Client: The target is a bacterial short-chain dehydrogenase/reductase (SDR).

Target sequence: MAQAAIPFLKEGDAIINTGSIVGLVGHPHQIDYASTKGAIHTFTKSLAAYLGEKKIRVNAVLPGPIWTPLIPGTMLKEDLQQFGDATMLGRPGQPEELAPSYVYFASQDGSYSTGSLLEVTGGMPKTS

Starting minibinder: QEELREEIRELTREAFEEIIKFVLKRLKELKNKGRKIPSVIFTFKLGEGEYEFHIDKEEFDSLV

A model of the two together, with the target as the first chain:
């Protein structure tokens, strides 16, 4: 749990929460995207406010469908056929395309970012 | 339902670890260029559970 590690964090250290993790593994039918976004953003802001006096930044990345090597062997076939199609970019993302967001939040490049949520989704939700 | 939830947790953990691998690679590149790299906690949640990876300086060096 994040609480177990907080006593060991120092000024300049960072916490990065990941939301919408069902999207990472291609089970969008299991979790509502809008509700997940709201919940992780609120949690992130609350924790950021709590840790701000310690100069510990807290941010979130909300990933969309990401093509990891494990997806084809473990996901339902009908979900695989549509994986990433519902994004504005019309494709799933690669893990390499998520990494810069985490690096930004973790490094001094993100020194003024706390309490923030960054969607890295290929443009989700595309509809409604 | 419990077996499906457990499978989703394992898939999610594995997917998250794959992403963190690339994050650590990029952070290592910044470190090699002289940038300071702080300790970082990466978390995710599925349902009521919370999962986290804690990466400090020693753990960072051992993962590369």
């Amino acid at each position: 749990m994040a609480q177990a590690a907080i006593p060991f964090l120092k000024e300049g250290d960072a916490i990065i929460n990941t939301g919408s993790i069902v999207g990472l593994v291609g089970h969008p039918h299991q979790i509502d995207y809008a509700s997940t976004k709201g919940a992780i953003h609120t949690f992130t802001k609350s924790l950021a406010a709590y840790l701000g006096e310690k100069k510990i930044r807290v941010n979130a990345v909300l990933p969309g469908p990401i093509w990891t090597p494990l997806i084809p062997g473990t996901m339902l076939k009908e979900d695989l056929q549509q994986f990433g199609d519902a994004t504005m970019l019309g494709r799933p993302g690669q893990p390499e395309e998520l990494a810069p967001s985490y690096v930004y939040f973790a490094s001094q490049d993100g020194s003024y970012s706390t309490g923030s949520l960054l969607e890295v989704t290929g443009g989700m939700p595309k509809t409604s | 339902q419990e077996e499906l939830r457990e499978e989703i947790r394992e898939l999610t953990r594995e997917a998250f670890e794959e992403i963190i691998k690339f994050v650590l690679k990029r952070l290592k590149e910044l470190k090699n260029k002289g940038r300071k790299i702080p300790s970082v906690i990466f978390t995710f949640k599925l349902g009521e559970g919370e999962y986290e990876f804690h990466i400090d300086k020693e753990e960072f060096d051992s993962l590369v």

Consultant: Every structure and binding outcome here is computed, not measured.

Client: True or false: p.Ile8Val+p.Leu27Ala strengthens binding. Binder Ile8 has no steady contact, while Leu27 rests on target Val103.

Consultant: False; predicted binding weakens, and no reliable pose emerges. Shortening Leu27 may remove useful hydrophobic contact, though either mutation could be responsible.

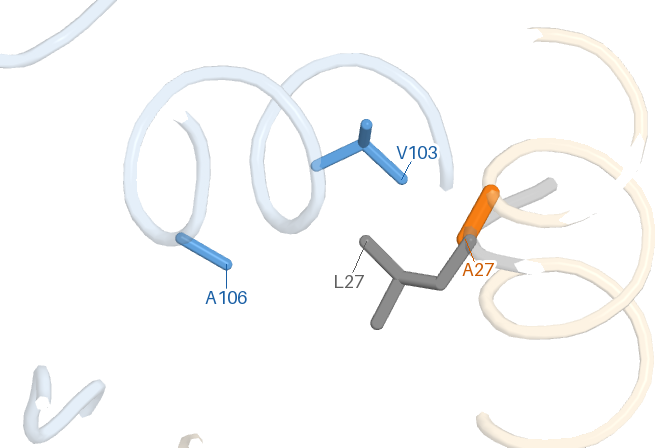
Binder p.Leu27Ala near target Val103 and Ala106, with the old side chain gray, the new one orange and target residues blue. Throughout, dashed lines are the polar contacts of just the one model drawn; the discussion ignores those that don't recur across predictions.

Client: True or false: p.Phe22Asn+p.Lys36Leu changes binding very little. Phe22 lies against target Pro95 and Glu96, and Lys36 grazes target Gln108.

Consultant: True, as modelled, so the parent stays. Both replacements keep those contacts, suggesting the aromatic ring is not indispensable.

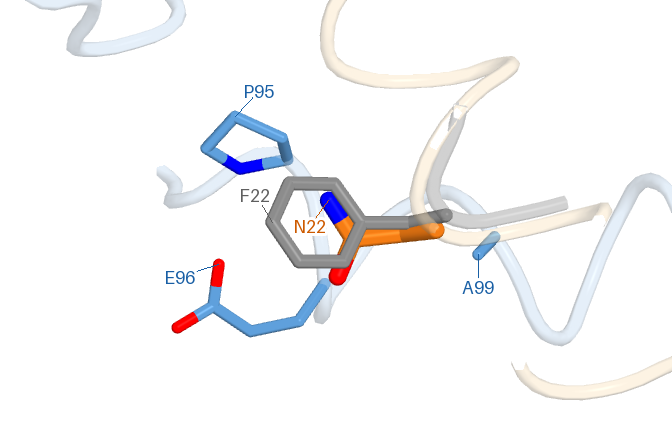
Binder p.Phe22Asn beside target Pro95, Glu96 and Ala99.

Client: Is p.Ile8Arg, at that unengaged first-helix position, a gain or a loss?

Consultant: A predicted gain, making it the new parent. Arg8 brushes target Leu70 and Thr74, and binder Leu30 and Ile37 pick up target Val103 and Ser107. A long, charged side chain may suit this interface edge, though such light contact explains little.

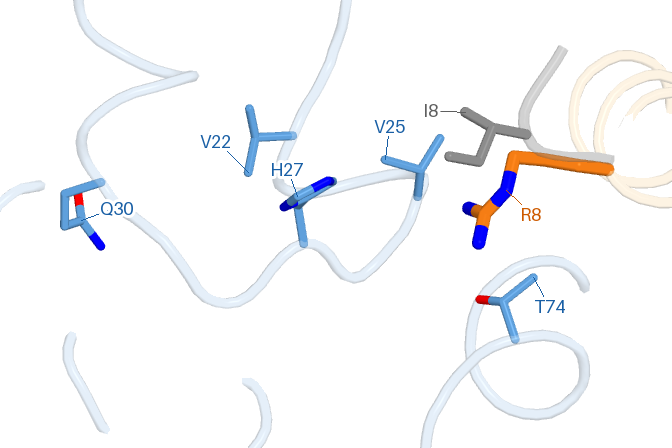
Binder p.Ile8Arg with target Val25, His27 and Thr74.

Client: How does p.Pro38Ser change binding? This loop proline sits against target Gly12 and Asp13.

Consultant: It erodes predicted binding, although Ser38 hydrogen-bonds to the backbones of target Gly12 and Ala106. Proline's rigidity may matter more, bracing the loop before the binder's first strand.

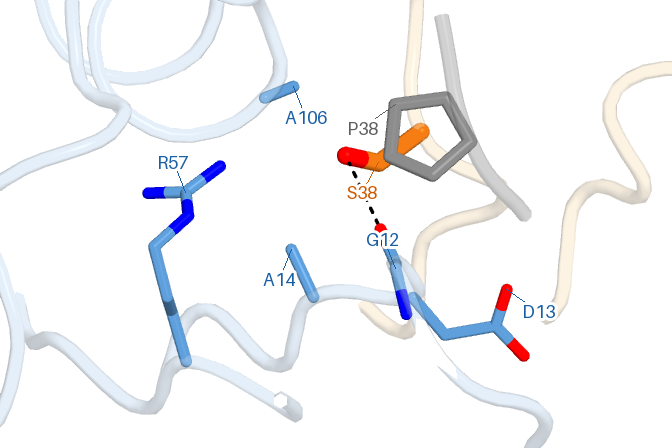
Binder p.Pro38Ser near target Gly12, Asp13 and Ala106.

Client: What is the net effect of p.Glu18Thr+p.Ser39Asp? Glu18 touches target Pro95, while Ser39 forms backbone hydrogen bonds with target Asp13 and Ala14.

Consultant: A net loss in the prediction. Those contacts survive, but Asp39 puts a negative charge beside target Asp13. Repulsion is plausible, though Thr18 may contribute.

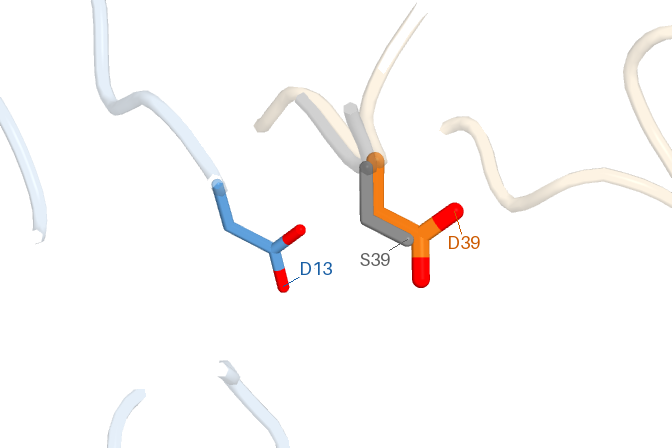
Binder p.Ser39Asp beside target Asp13.

Client: Your verdict on p.Phe22Leu, over target Pro95 and Glu96: help, hindrance or neither?

Consultant: A predicted hindrance. Leu22 keeps both neighbours, while binder Leu11 and Glu18 lose contacts. Since the design with asparagine here held level, neither size nor hydrophobicity explains this.

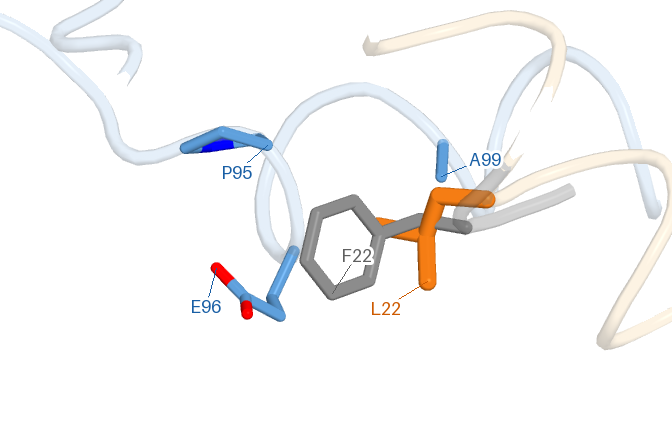
Binder p.Phe22Leu with target Pro95, Glu96 and Ala99.

Client: True or false: p.Arg26Ala strengthens binding. This second-helix arginine lies across target Pro100 and Val103.

Consultant: False; predicted binding falls sharply. Ala26 only just reaches Val103. Arginine's long hydrocarbon stem probably covers this nonpolar patch as a methyl group cannot.

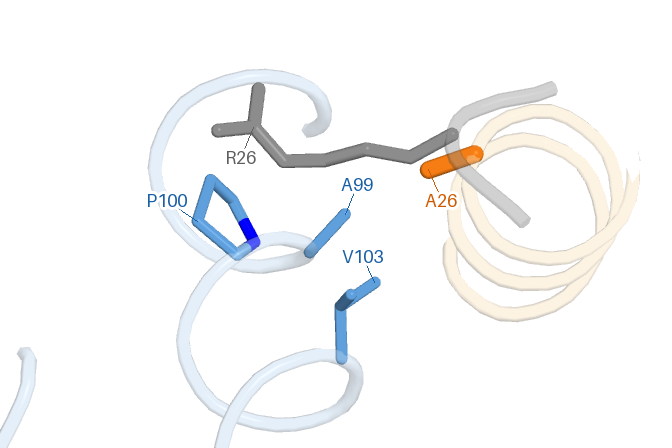
Binder p.Arg26Ala facing target Ala99, Pro100 and Val103.

Client: True or false: p.Ile41Leu+p.Glu50Leu changes binding very little. Ile41 touches target Leu9 and pairs backbones with target Ala14 and Ile16; Glu50 skims target Met1.

Consultant: False; modelled binding improves, and this becomes the parent. Leu41 keeps the strand pairing and meets target Ala5 and Ile15, while Leu50 has no lasting contact. Leucine may fit better at 41, but the credit cannot be separated.

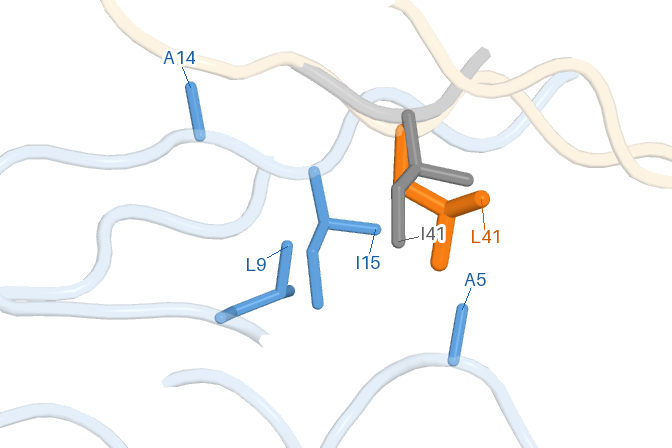
Binder p.Ile41Leu among target Ala5, Leu9, Ala14 and Ile15.

Client: Is p.Leu27Ile, against target Val103, a gain or a loss?

Consultant: A large predicted loss. Ile27 scarcely touches Val103. Isoleucine is equally bulky but branches nearer the backbone, so shape seems to matter here.

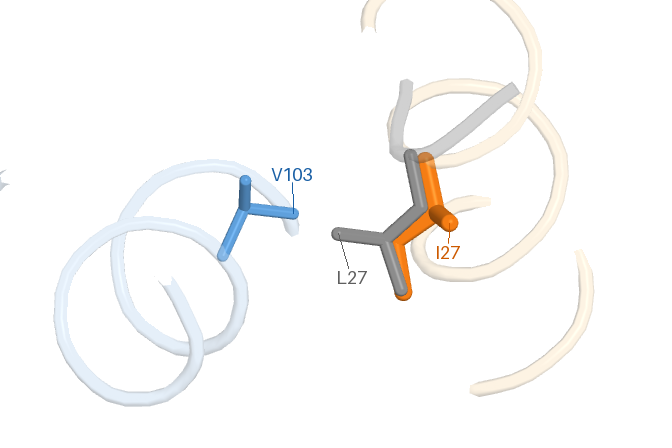
Binder p.Leu27Ile opposite target Val103.

Client: How does p.Leu27Tyr+p.Ser39Leu change binding? The parent's residues contact target Val103 and the Asp13–Ala14 stretch, respectively.

Consultant: It severely erodes predicted binding, leaving no trustworthy pose. Tyrosine may fit poorly where even isoleucine falters, but Leu39 could share the blame.

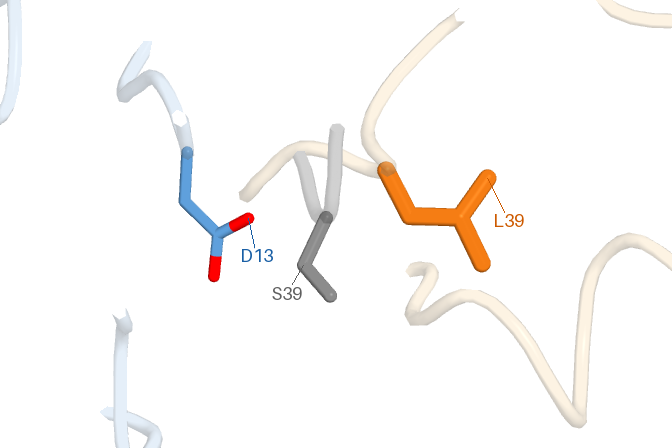
Binder p.Ser39Leu next to target Asp13.

Client: What is the net effect of p.Arg8Lys? In this parent, Arg8 just brushes target His27.

Consultant: Essentially none is predicted, and Arg8 stays. Lys8 grazes target Leu70. Either long, positive side chain seems acceptable.

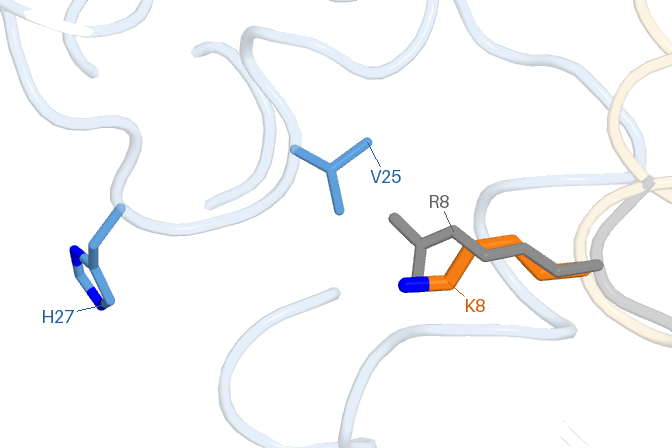
Binder p.Arg8Lys near target Val25 and His27.

Client: Your verdict on p.Leu11Tyr+p.Ile19Asn? Leu11 touches target Leu70 and Thr74; Ile19 touches target Leu24, Leu98 and Tyr102.

Consultant: Neither help nor hindrance in the model, so the parent stands. The binder shifts, bringing Tyr11 against target Thr18, Pro63, Ile66 and Leu98. Asn19 keeps Leu98 and Tyr102, adds Pro95 and hydrogen-bonds to the target's Ala99 backbone. New contacts may offset those lost.

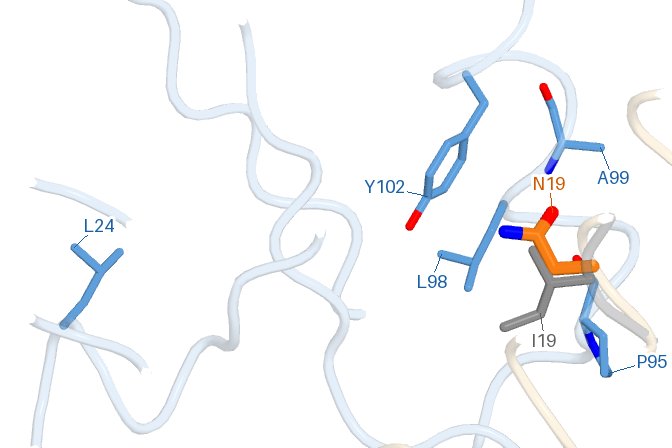
Binder p.Ile19Asn among target Pro95, Leu98, Ala99 and Tyr102.

Client: True or false: p.Glu14Ser+p.Ser39Met strengthens binding. Glu14 lightly touches target Leu70, and Ser39 adjoins target Asp13 and Ala14.

Consultant: False; computed binding weakens. Both positions keep their contacts, although binder Ile19 loses target Tyr102. The cause is unclear: each design replacing Ser39 fares worse, but each carries another mutation.

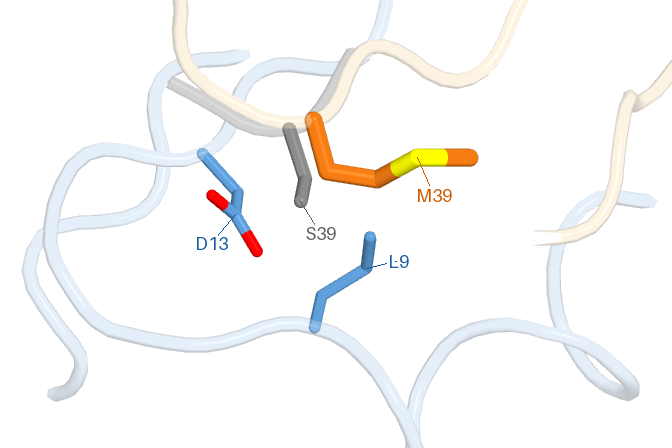
Binder p.Ser39Met near target Leu9 and Asp13.

Client: True or false: p.Ile19Phe+p.Thr43Leu changes binding very little. Ile19 meets target Leu24, Leu98 and Tyr102; Thr43 hydrogen-bonds to target Asn17 and pairs backbones with target Ile16 and Thr18.

Consultant: False; predicted binding deteriorates. Phe19 trades Leu24 for target Pro95 and Ala99. Leu43 keeps the pairing and adds target Ala2, Ile15 and Phe43, but loses the Asn17 hydrogen bond. That loss, or crowding by Phe19, may outweigh the extra packing.

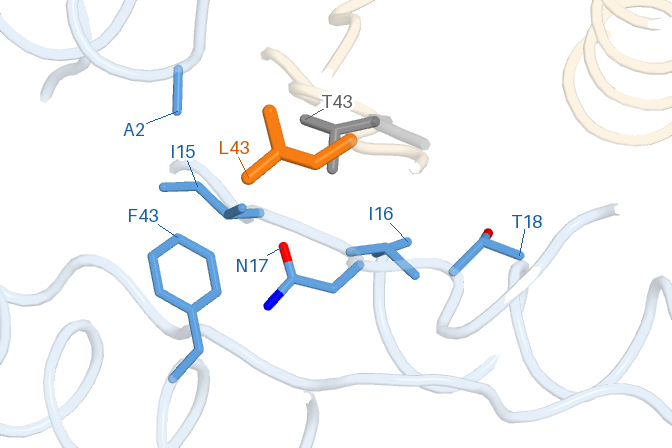
Binder p.Thr43Leu with target Ile15, Ile16, Asn17 and Thr18.

Client: Is p.Leu27Lys+p.Leu41Ala a gain or a loss? Leu27 contacts target Val103, and Leu41 target Ala5 and Ile15.

Consultant: A heavy predicted loss, with no dependable pose. A charge beside Val103 and a shortened side chain at 41 could each undermine hydrophobic packing.

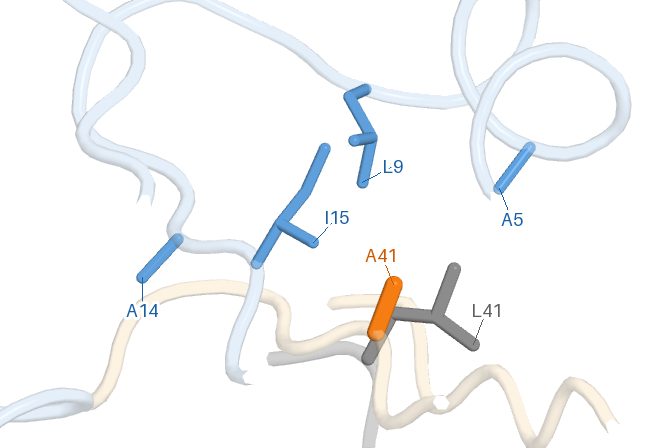
Binder p.Leu41Ala near target Ala5, Leu9 and Ile15.

Client: How does p.Thr12Phe change binding? Thr12 sits in a loop against target Ile21.

Consultant: It leaves predicted binding about as is, and is not kept. Phe12 retains Ile21 and adds target Leu70, so there seems to be room for bulk but little reward.

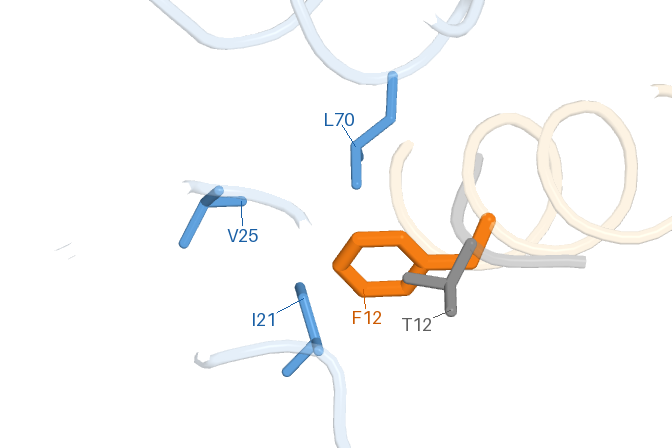
Binder p.Thr12Phe with target Ile21, Val25 and Leu70.

Client: What is the net effect of p.Ala15Ile+p.Val23Thr? In the second helix, Ala15 touches target Thr68 and Leu70, and Val23 target Ala99 and Tyr102.

Consultant: A predicted net gain, giving a new parent. The pose shifts: Ile15 meets target Ile66, Thr23 keeps Tyr102, and binder Leu11 and Lys45 reach target Pro63 and Thr36, respectively. The larger hydrophobic residue may reseat the helix, though neither mutation is tested alone.

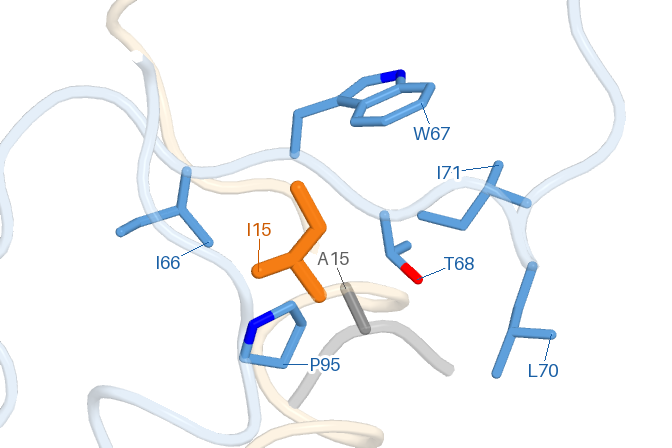
Binder p.Ala15Ile near target Ile66, Thr68 and Leu70.

Client: Your verdict on p.Pro38Ser+p.Tyr51Val? Pro38 still rests on target Gly12 and Asp13; Tyr51, in the second strand, has no steady contact.

Consultant: A major predicted hindrance. Ser38 again hydrogen-bonds to target Gly12 and Ala106, but the binder moves, losing the Pro63 and Thr36 contacts. Loop flexibility may again be costly, and Val51 could disturb the binder's own fold.

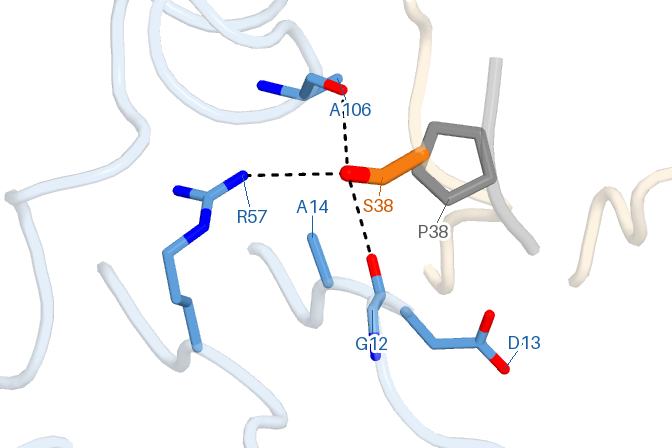
Binder p.Pro38Ser beside target Gly12, Asp13 and Ala106.

Client: Which design is best overall?

Consultant: The one carrying p.Ile8Arg+p.Ala15Ile+p.Val23Thr+p.Ile41Leu+p.Glu50Leu. It is predicted to bind far better than the start, with a confidently modelled interface.

Final sequence: QEELREERRELTREIFEEIIKFTLKRLKELKNKGRKIPSVLFTFKLGEGLYEFHIDKEEFDSLV

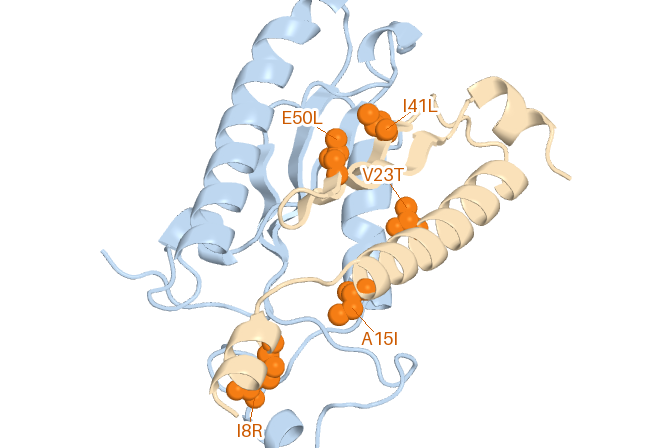
The final complex, with the target pale blue, the binder pale orange and side chains differing from the start as orange spheres.

Client: What does this target want from a binder?

Consultant: The predictions favor a strand and a helix working together. Binder residues 39 to 43 pair backbones with target Ala14 to Thr18, with rigid Pro38 leading in, Ser39 beside target Asp13, hydrophobic Leu41 on target Ala5 and Thr43's hydroxyl available to target Asn17.

The binder's second helix covers the target from Pro95 to Val103, where the clearest preferences are long Arg26 and leucine specifically at 27. The best model also has Ile19 against target Leu98 and Tyr102, Phe22 on target Pro95, and Ile15 on target Ile66, introduced together with Thr23. Position 8 favors arginine or lysine, while position 12 tolerates extra bulk.

The predictions argue against shortening Arg26, replacing Leu27, loosening Pro38 or putting leucine at 22 and, less certainly, against an acid beside target Asp13 or losing Thr43's hydroxyl. Added contacts alone do not ensure better predicted binding.